Designing a minibinder against a Lachnospiraceae DUF3969 family protein

The target is a DUF3969 family protein from Lachnospiraceae: MKIENICFKTNEVDTKILLINIIGVLVAIKEKKMSIEEAEKFIFSPYFIQKVKESCDEEQLIDILERGCEIEDIESLLPDRLEYNVQILIDKTLNLLGLLEKKEEDFWI

The starting binder is: SWDQPPEEAAQEMIDSFGGDRAALLAYVQELHRRVKEKRAAKGRPSMFLDWNLEVTDIILSALGQ

A model of the two together, with the target as the first chain:
């Protein structure tokens, strides 16, 4: 299933649902339950970032997605820093999630 | 940003080699080469790769390279 089918409602990104998915992917990478290649095919792609930009001006969200696309570079060049940098990105994503207004509707209805 | 300023990161890397100038130079030259190679192949902007080029350039300059 493509991430835009999960995180878009009537062609507009649901930022809270997207952030929850990003957190899940980052934790799965950290815990070695999802490969970086799989994460890139799912959510950390230039294609998906462009789709998000079309309906969302949240600079922090776009920055998080762009940094997610750099995780492979960290693994290949500075593997000893991979876990640290993934944790920083988790922390940034959680902080942004906490700053958003509460969603008044159920996620799946 | 959660990224360090490149000058601060460069100093930390210098310090981590404990004054072993030859080991530092060898490590940084190889890292710089690999970052340039990966950046050339990437085909899109990368803040991480640009940051690493700046960090390694600072160190190489400090070593007289």
């Amino acid at each position: 299933m493509k991430i835009e089918n999960i995180c878009f409602k009537t062609n507009e990104v649901d930022t809270k649902i997207l952030l929850i998915n990003i957190i899940g992917v980052l934790v799965a990478i950290k815990e070695k339950k999802m490969s970086i290649e799989e994460a890139e095919k799912f959510i950390f792609s230039p294609y998906f970032i462009q789709k998000v930009k079309e309906s969302c001006d949240e600079e922090q969200l776009i920055d998080i997605l762009e940094r997610g696309c750099e995780i492979e570079d960290i693994e290949s060049l500075l593997p000893d820093r991979l876990e640290y940098n993934v944790q920083i990105l988790i922390d940034k994503t959680l902080n942004l999630l906490g700053l958003l207004e509460k969603k008044e509707e159920d996620f799946w209805i | 940003s959660w990224d360090q300023p490149p000058e601060e990161a460069a100093q930390e890397m210098i310090d981590s080699f404990g004054g072993d100038r030859a080991a530092l130079l060898a490590y940084v030259q190889e890292l710089h080469r690999r970052v340039k190679e990966k950046r050339a192949a990437k085909g899109r902007p990368s803040m991480f790769l640009d940051w690493n080029l700046e960090v390694t350039d600072i160190i190489l300059s400090a070593l007289g390279q």

The structures and outcomes here all come from a prediction model, and no binding was measured.

The first step is H32->N, in the binder's second helix, where the histidine makes no steady contact with the target. In a word, the prediction is better, and this becomes the baseline. N32 makes no steady contact either, but binder E12 gains a salt bridge to target R81, and binder L31 now packs on target L77. Any benefit is probably indirect.

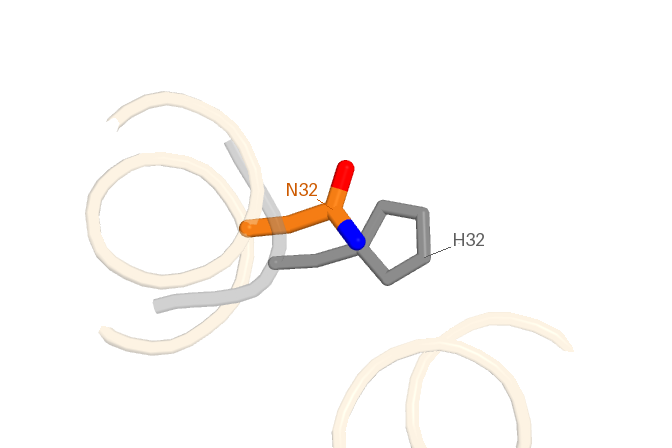
H32->N, with no target residue near enough to draw; close-ups show old side chains in gray, new ones in orange and target residues in blue. These views use one predicted model apiece and draw its polar contacts as dashes; the discussion ignores those that don't recur across predictions.

Next is F48->R, in the third helix. The phenylalanine lies against target E70, D73, I74, L77 and L78, with its backbone hydrogen-bonded to E70. With arginine in place, the binder is predicted to fall far below the baseline. The model cannot place it confidently. Despite the nearby acids, this patch probably needs a hydrophobic side chain.

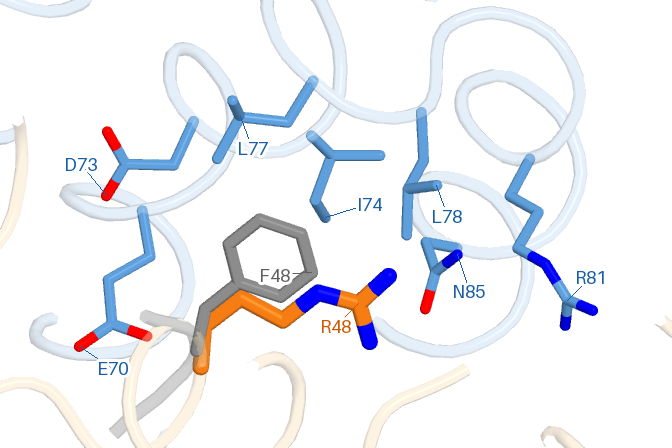
F48->R, with target E70, D73, I74, L77, L78, R81 and N85.

R34->W replaces a second-helix arginine that hydrogen-bonds to the backbone of target S76 and rests on L77. The modelled association deteriorates sharply, and R34 stays. Again no reliable binding arrangement emerges; perhaps the rigid indole is too bulky here.

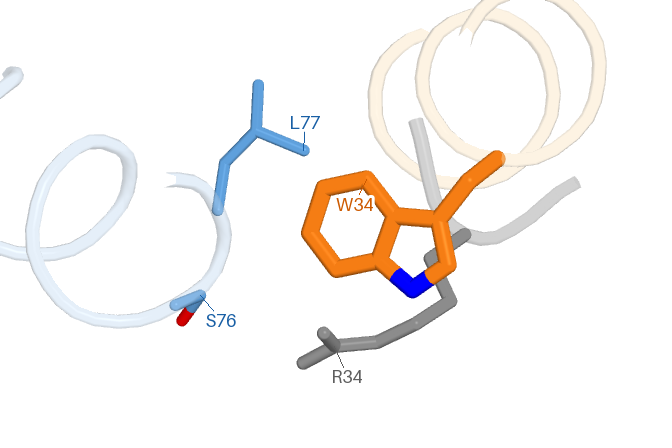
R34->W, with target S76 and L77.

M47->A trims a third-helix residue whose backbone hydrogen-bonds to target E70. The computed call is worse, so M47 stays. Alanine only grazes E70, suggesting that a longer side chain helps position the backbone for that bond.

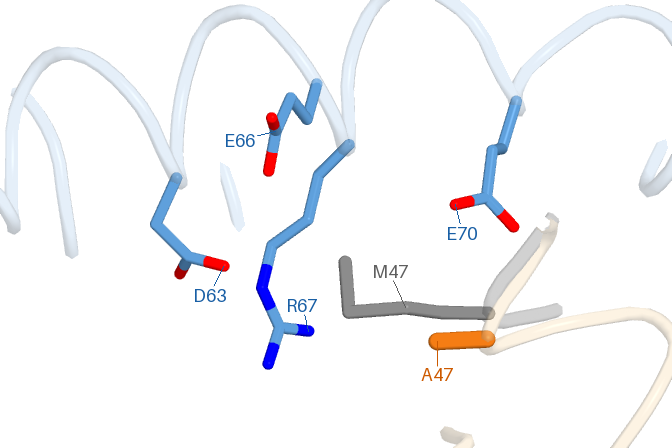
M47->A, with target D63, E66, R67 and E70.

N52->L changes a third-helix asparagine that just brushes target L77 and L78. Per the model, it probably boosts affinity, and it joins the baseline. L52 packs against both leucines, although binder L31 loses target L78, V35 loses L77, and K38 loses its hydrogen bond to S76. A nonpolar side chain likely suits this greasy surface better than an amide.

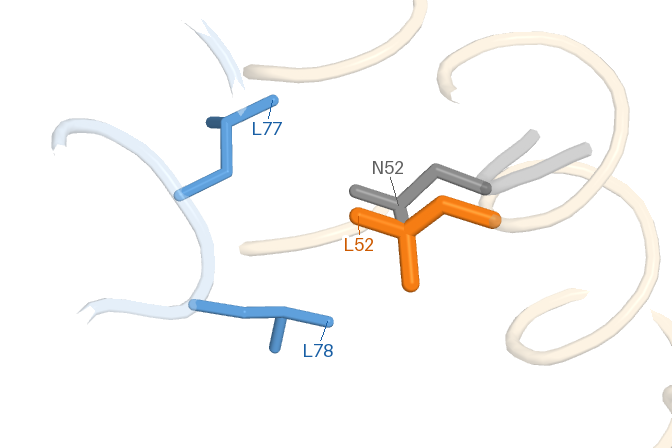
N52->L, with target L77 and L78.

Then comes A9->I + L31->V + R34->L. A9, in the first helix, grazes target R81; L31 rests on L77; R34 contacts L77 and hydrogen-bonds to S76. If these go ahead, the baseline is expected to remain the better binder, so they are dropped. I9 packs on R81, but V31 hardly reaches L77, and L34 keeps L77 while losing S76. Binder Q4 also loses a hydrogen bond to target R81. These losses may outweigh the gains, but no one swap can be blamed.

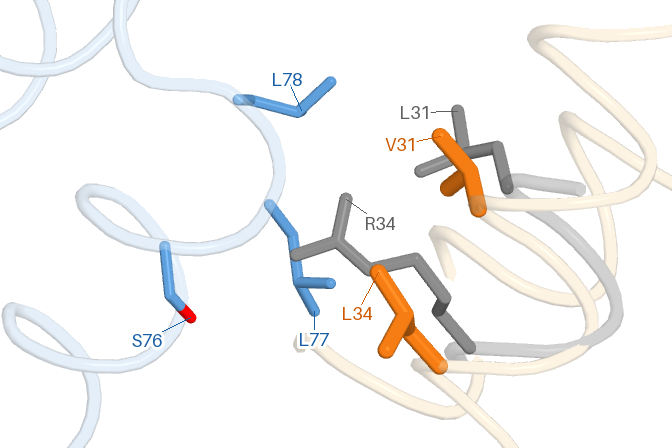
R34->L and L31->V, with target S76, L77 and L78.

L52->V shortens the side chain lying on target L77 and L78. I would sum up the prediction as neutral, and L52 stays. Valine only skims L78, and binder W51 loses that residue, but binder L31 picks it up, which may compensate.

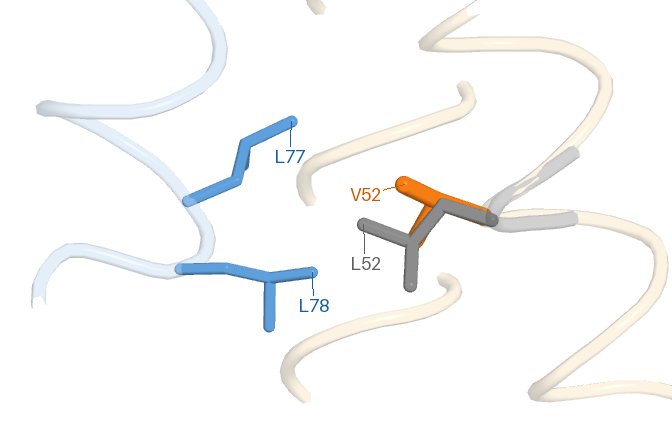
L52->V, with target L77 and L78.

The next step is W2->Y + A9->F + R34->Q. W2, in the N-terminal loop, packs on target R67, I74 and N85; A9 grazes R81; R34 holds S76 and L77. With these in place, the binder is predicted to outperform the baseline, and all three carry forward. Y2 keeps R67 and I74 and adds a hydrogen bond to E70, F9 covers L78 and R81, and Q34 keeps only L77. Binder S1 also gains target Y84, and binder S46 hydrogen-bonds to E70. The tyrosine hydroxyl and the added ring are plausible contributors, though neither is isolated. The arginine's bonds to S76 appear dispensable.

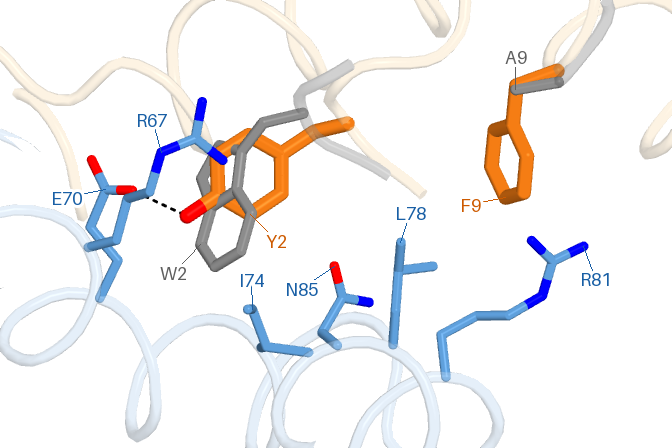
W2->Y and A9->F, with target R67, E70, I74, L78, R81 and N85.

In Q4->M + K38->Y + L52->I, loop residue Q4 now has no steady contact, second-helix K38 forms salt bridges to target E72 and D73 while packing on D73 and L77, and L52 covers L77 and L78. The predicted association weakens, and the baseline stands. M4 skims R81, I52 keeps only L78, and Y38 hydrogen-bonds to D73 and packs nearby but cannot form salt bridges. The bridge from binder E12 to target R81 also goes. Lost charge pairing is a likely cost, though the swaps cannot be separated.

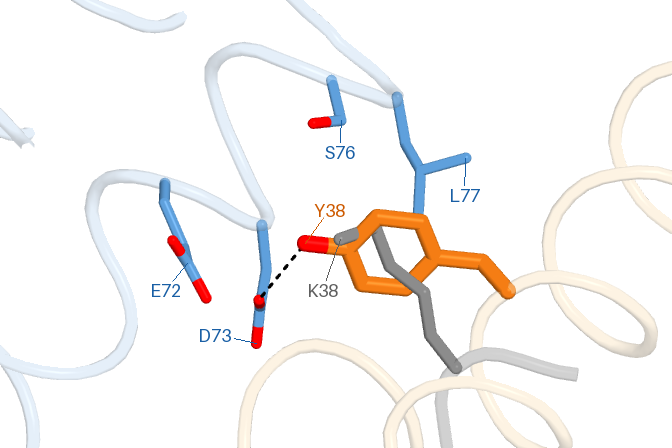
K38->Y, with target E72, D73, S76 and L77.

S1->N alters the binder's first residue, which rests on target Y84. The computed call is no difference, so S1 stays. N1 keeps Y84 and adds hydrogen bonds to R81 and N85. At a presumably mobile terminus, such bonds may do little more than replace those to water.

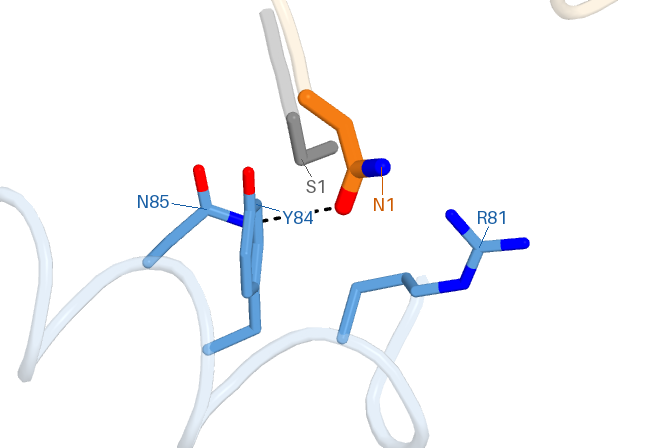
S1->N, with target R81, Y84 and N85.

M47->R revisits the residue whose backbone bonds to target E70. Per the model, affinity probably does not change, and M47 is kept. Arginine preserves that bond, as alanine did not, and adds a salt bridge to target D63. It also approaches the positive R67, so attraction and repulsion may cancel.

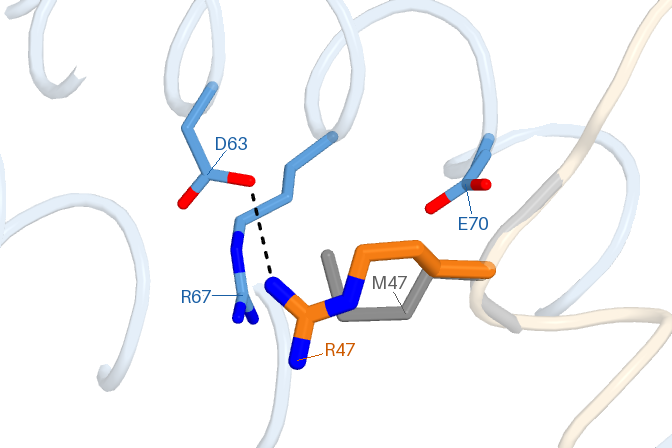
M47->R, with target D63, R67 and E70.

W51->M replaces a third-helix tryptophan that only brushes target L78. If it goes ahead, the baseline is expected to bind better, so W51 stays. Methionine makes no steady contact. So small a loss hardly explains the result; the ring may support the binder's own fold.

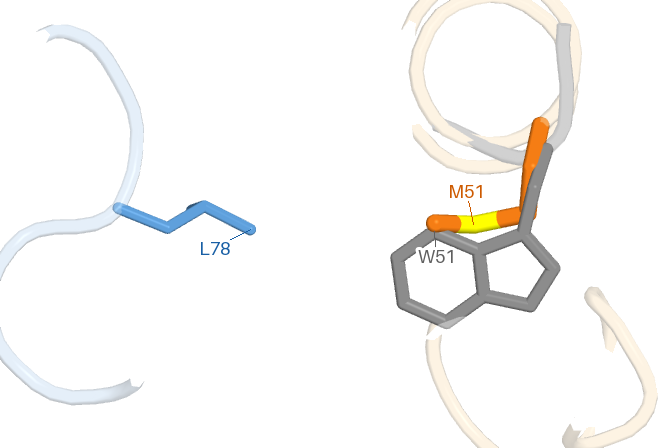
W51->M, with target L78.

Next is S1->M + Y2->W + Y27->I. S1 rests on target Y84, Y2 packs on R67 and I74 and bonds to E70, and Y27, in the second helix, grazes L77 and L78. In a word, the prediction is worse, and none is kept. M1 shifts onto L78, R81 and N85, W2 still packs but loses the E70 hydrogen bond, and I27 has no steady contact. This fits a useful hydroxyl at position 2 without proving it.

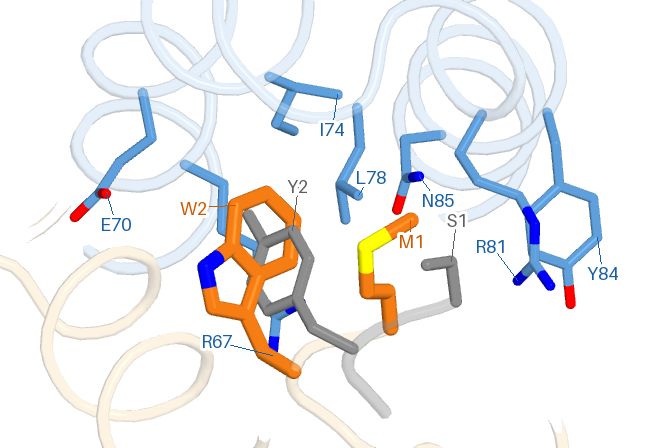
Y2->W and S1->M, with target R67, E70, I74, L78, R81, Y84 and N85.

F9->E puts an acid in place of the ring lying on target L78 and R81. With it, the binder is predicted to match the baseline, which keeps F9. E9 forms a salt bridge to R81 while binder E12 loses its own, so the arginine seems simply to change partners. The ring is apparently not essential.

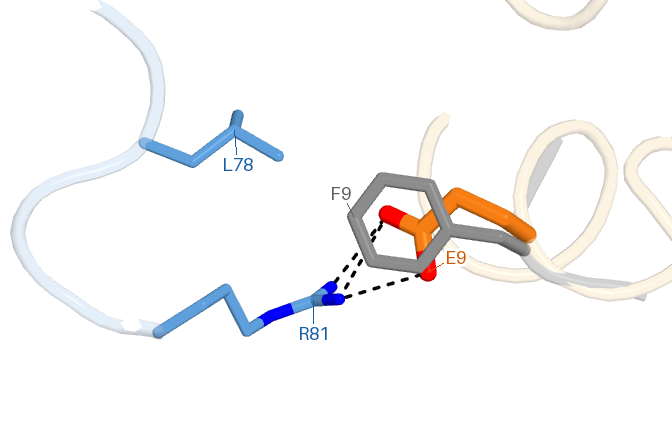
F9->E, with target L78 and R81.

K38->R swaps the lysine that bridges target E72 and D73 and leans on L77. The modelled association seems to hold, and K38 stays. Arginine retains those bridges and the L77 contact, and adds a hydrogen bond to S76. A long, positive side chain of either kind appears to serve.

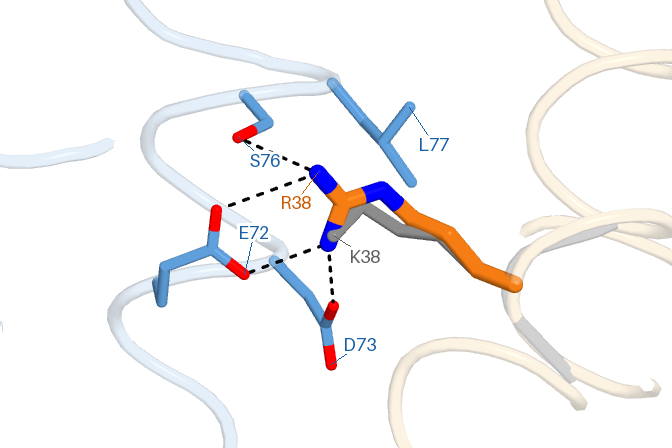
K38->R, with target E72, D73, S76 and L77.

In D3->K + K38->E + L49->R, loop residue D3 starts out paired with target R67 and K92, K38 with E72 and D73, and third-helix L49 packs on D73. The computed call is far worse, and the baseline stands. K3 now sits near the positive R67, and E38 near the negative D73. R49 bridges to D73, and binder K42 and R44 to E72, but that is not enough. The charge reversals are the likeliest cause, though neither is tested alone.

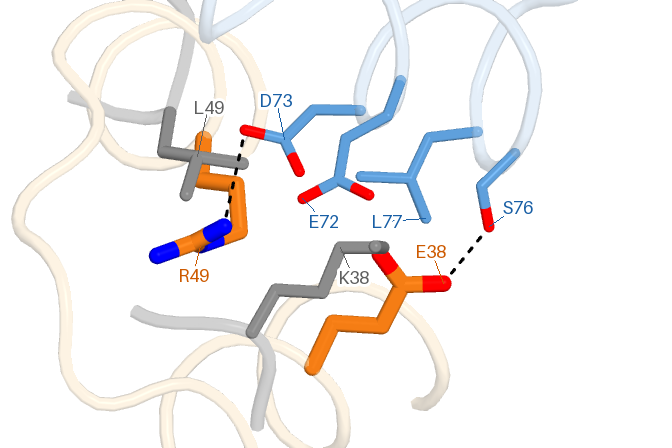
K38->E and L49->R, with target E72, D73, S76 and L77.

L31->F enlarges a second-helix side chain resting on target L77. Per the model, it probably lowers affinity, so L31 stays. The ring reaches both L77 and L78, but binder Q34 loses L77. The extra bulk may disturb the packing around it.

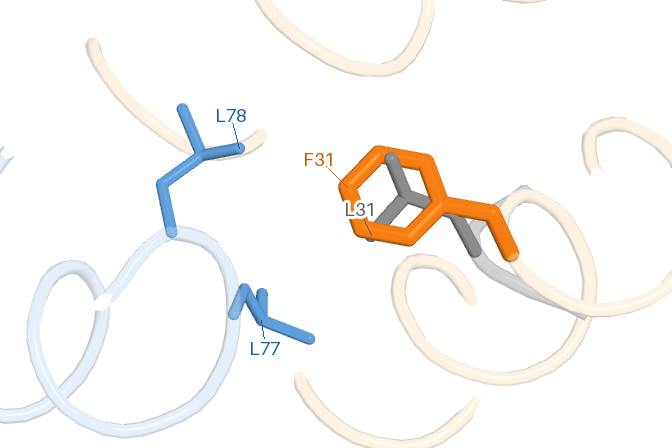
L31->F, with target L77 and L78.

The best design carries W2->Y + A9->F + H32->N + R34->Q + N52->L. It is predicted to bind far better than the start, with a confidently modelled interface.

Its sequence is: SYDQPPEEFAQEMIDSFGGDRAALLAYVQELNRQVKEKRAAKGRPSMFLDWLLEVTDIILSALGQ

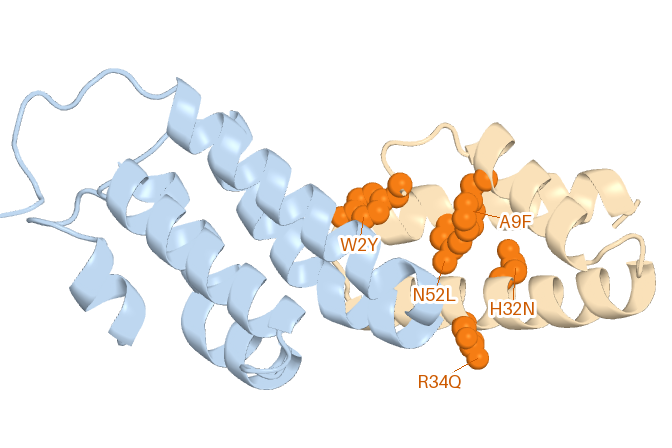
The final complex, with the target in pale blue, the binder in pale orange and side chains that differ from the start as orange spheres.

The predictions favor well-fitted hydrophobic cover for target I74, L77 and L78: binder F48 above all, leucine or valine at 52, and leucine rather than phenylalanine at 31, with W51 retained nearby. Around that core they favor complementary charge, with lysine or arginine at binder 38 facing target E72 and D73, D3 facing R67 and K92, and an acid at 9 or 12 for R81. Target E70 takes hydrogen bonds from binder Y2, S46 and the backbone at 47 and 48, with methionine or arginine preferred to alanine at 47. Asparagine is favored over histidine at 32, and glutamine is accommodated at 34. The predictions argue against arginine at 48, tryptophan at 34 and reversing the charges at 3 and 38 together, and they do not reward added contacts for their own sake.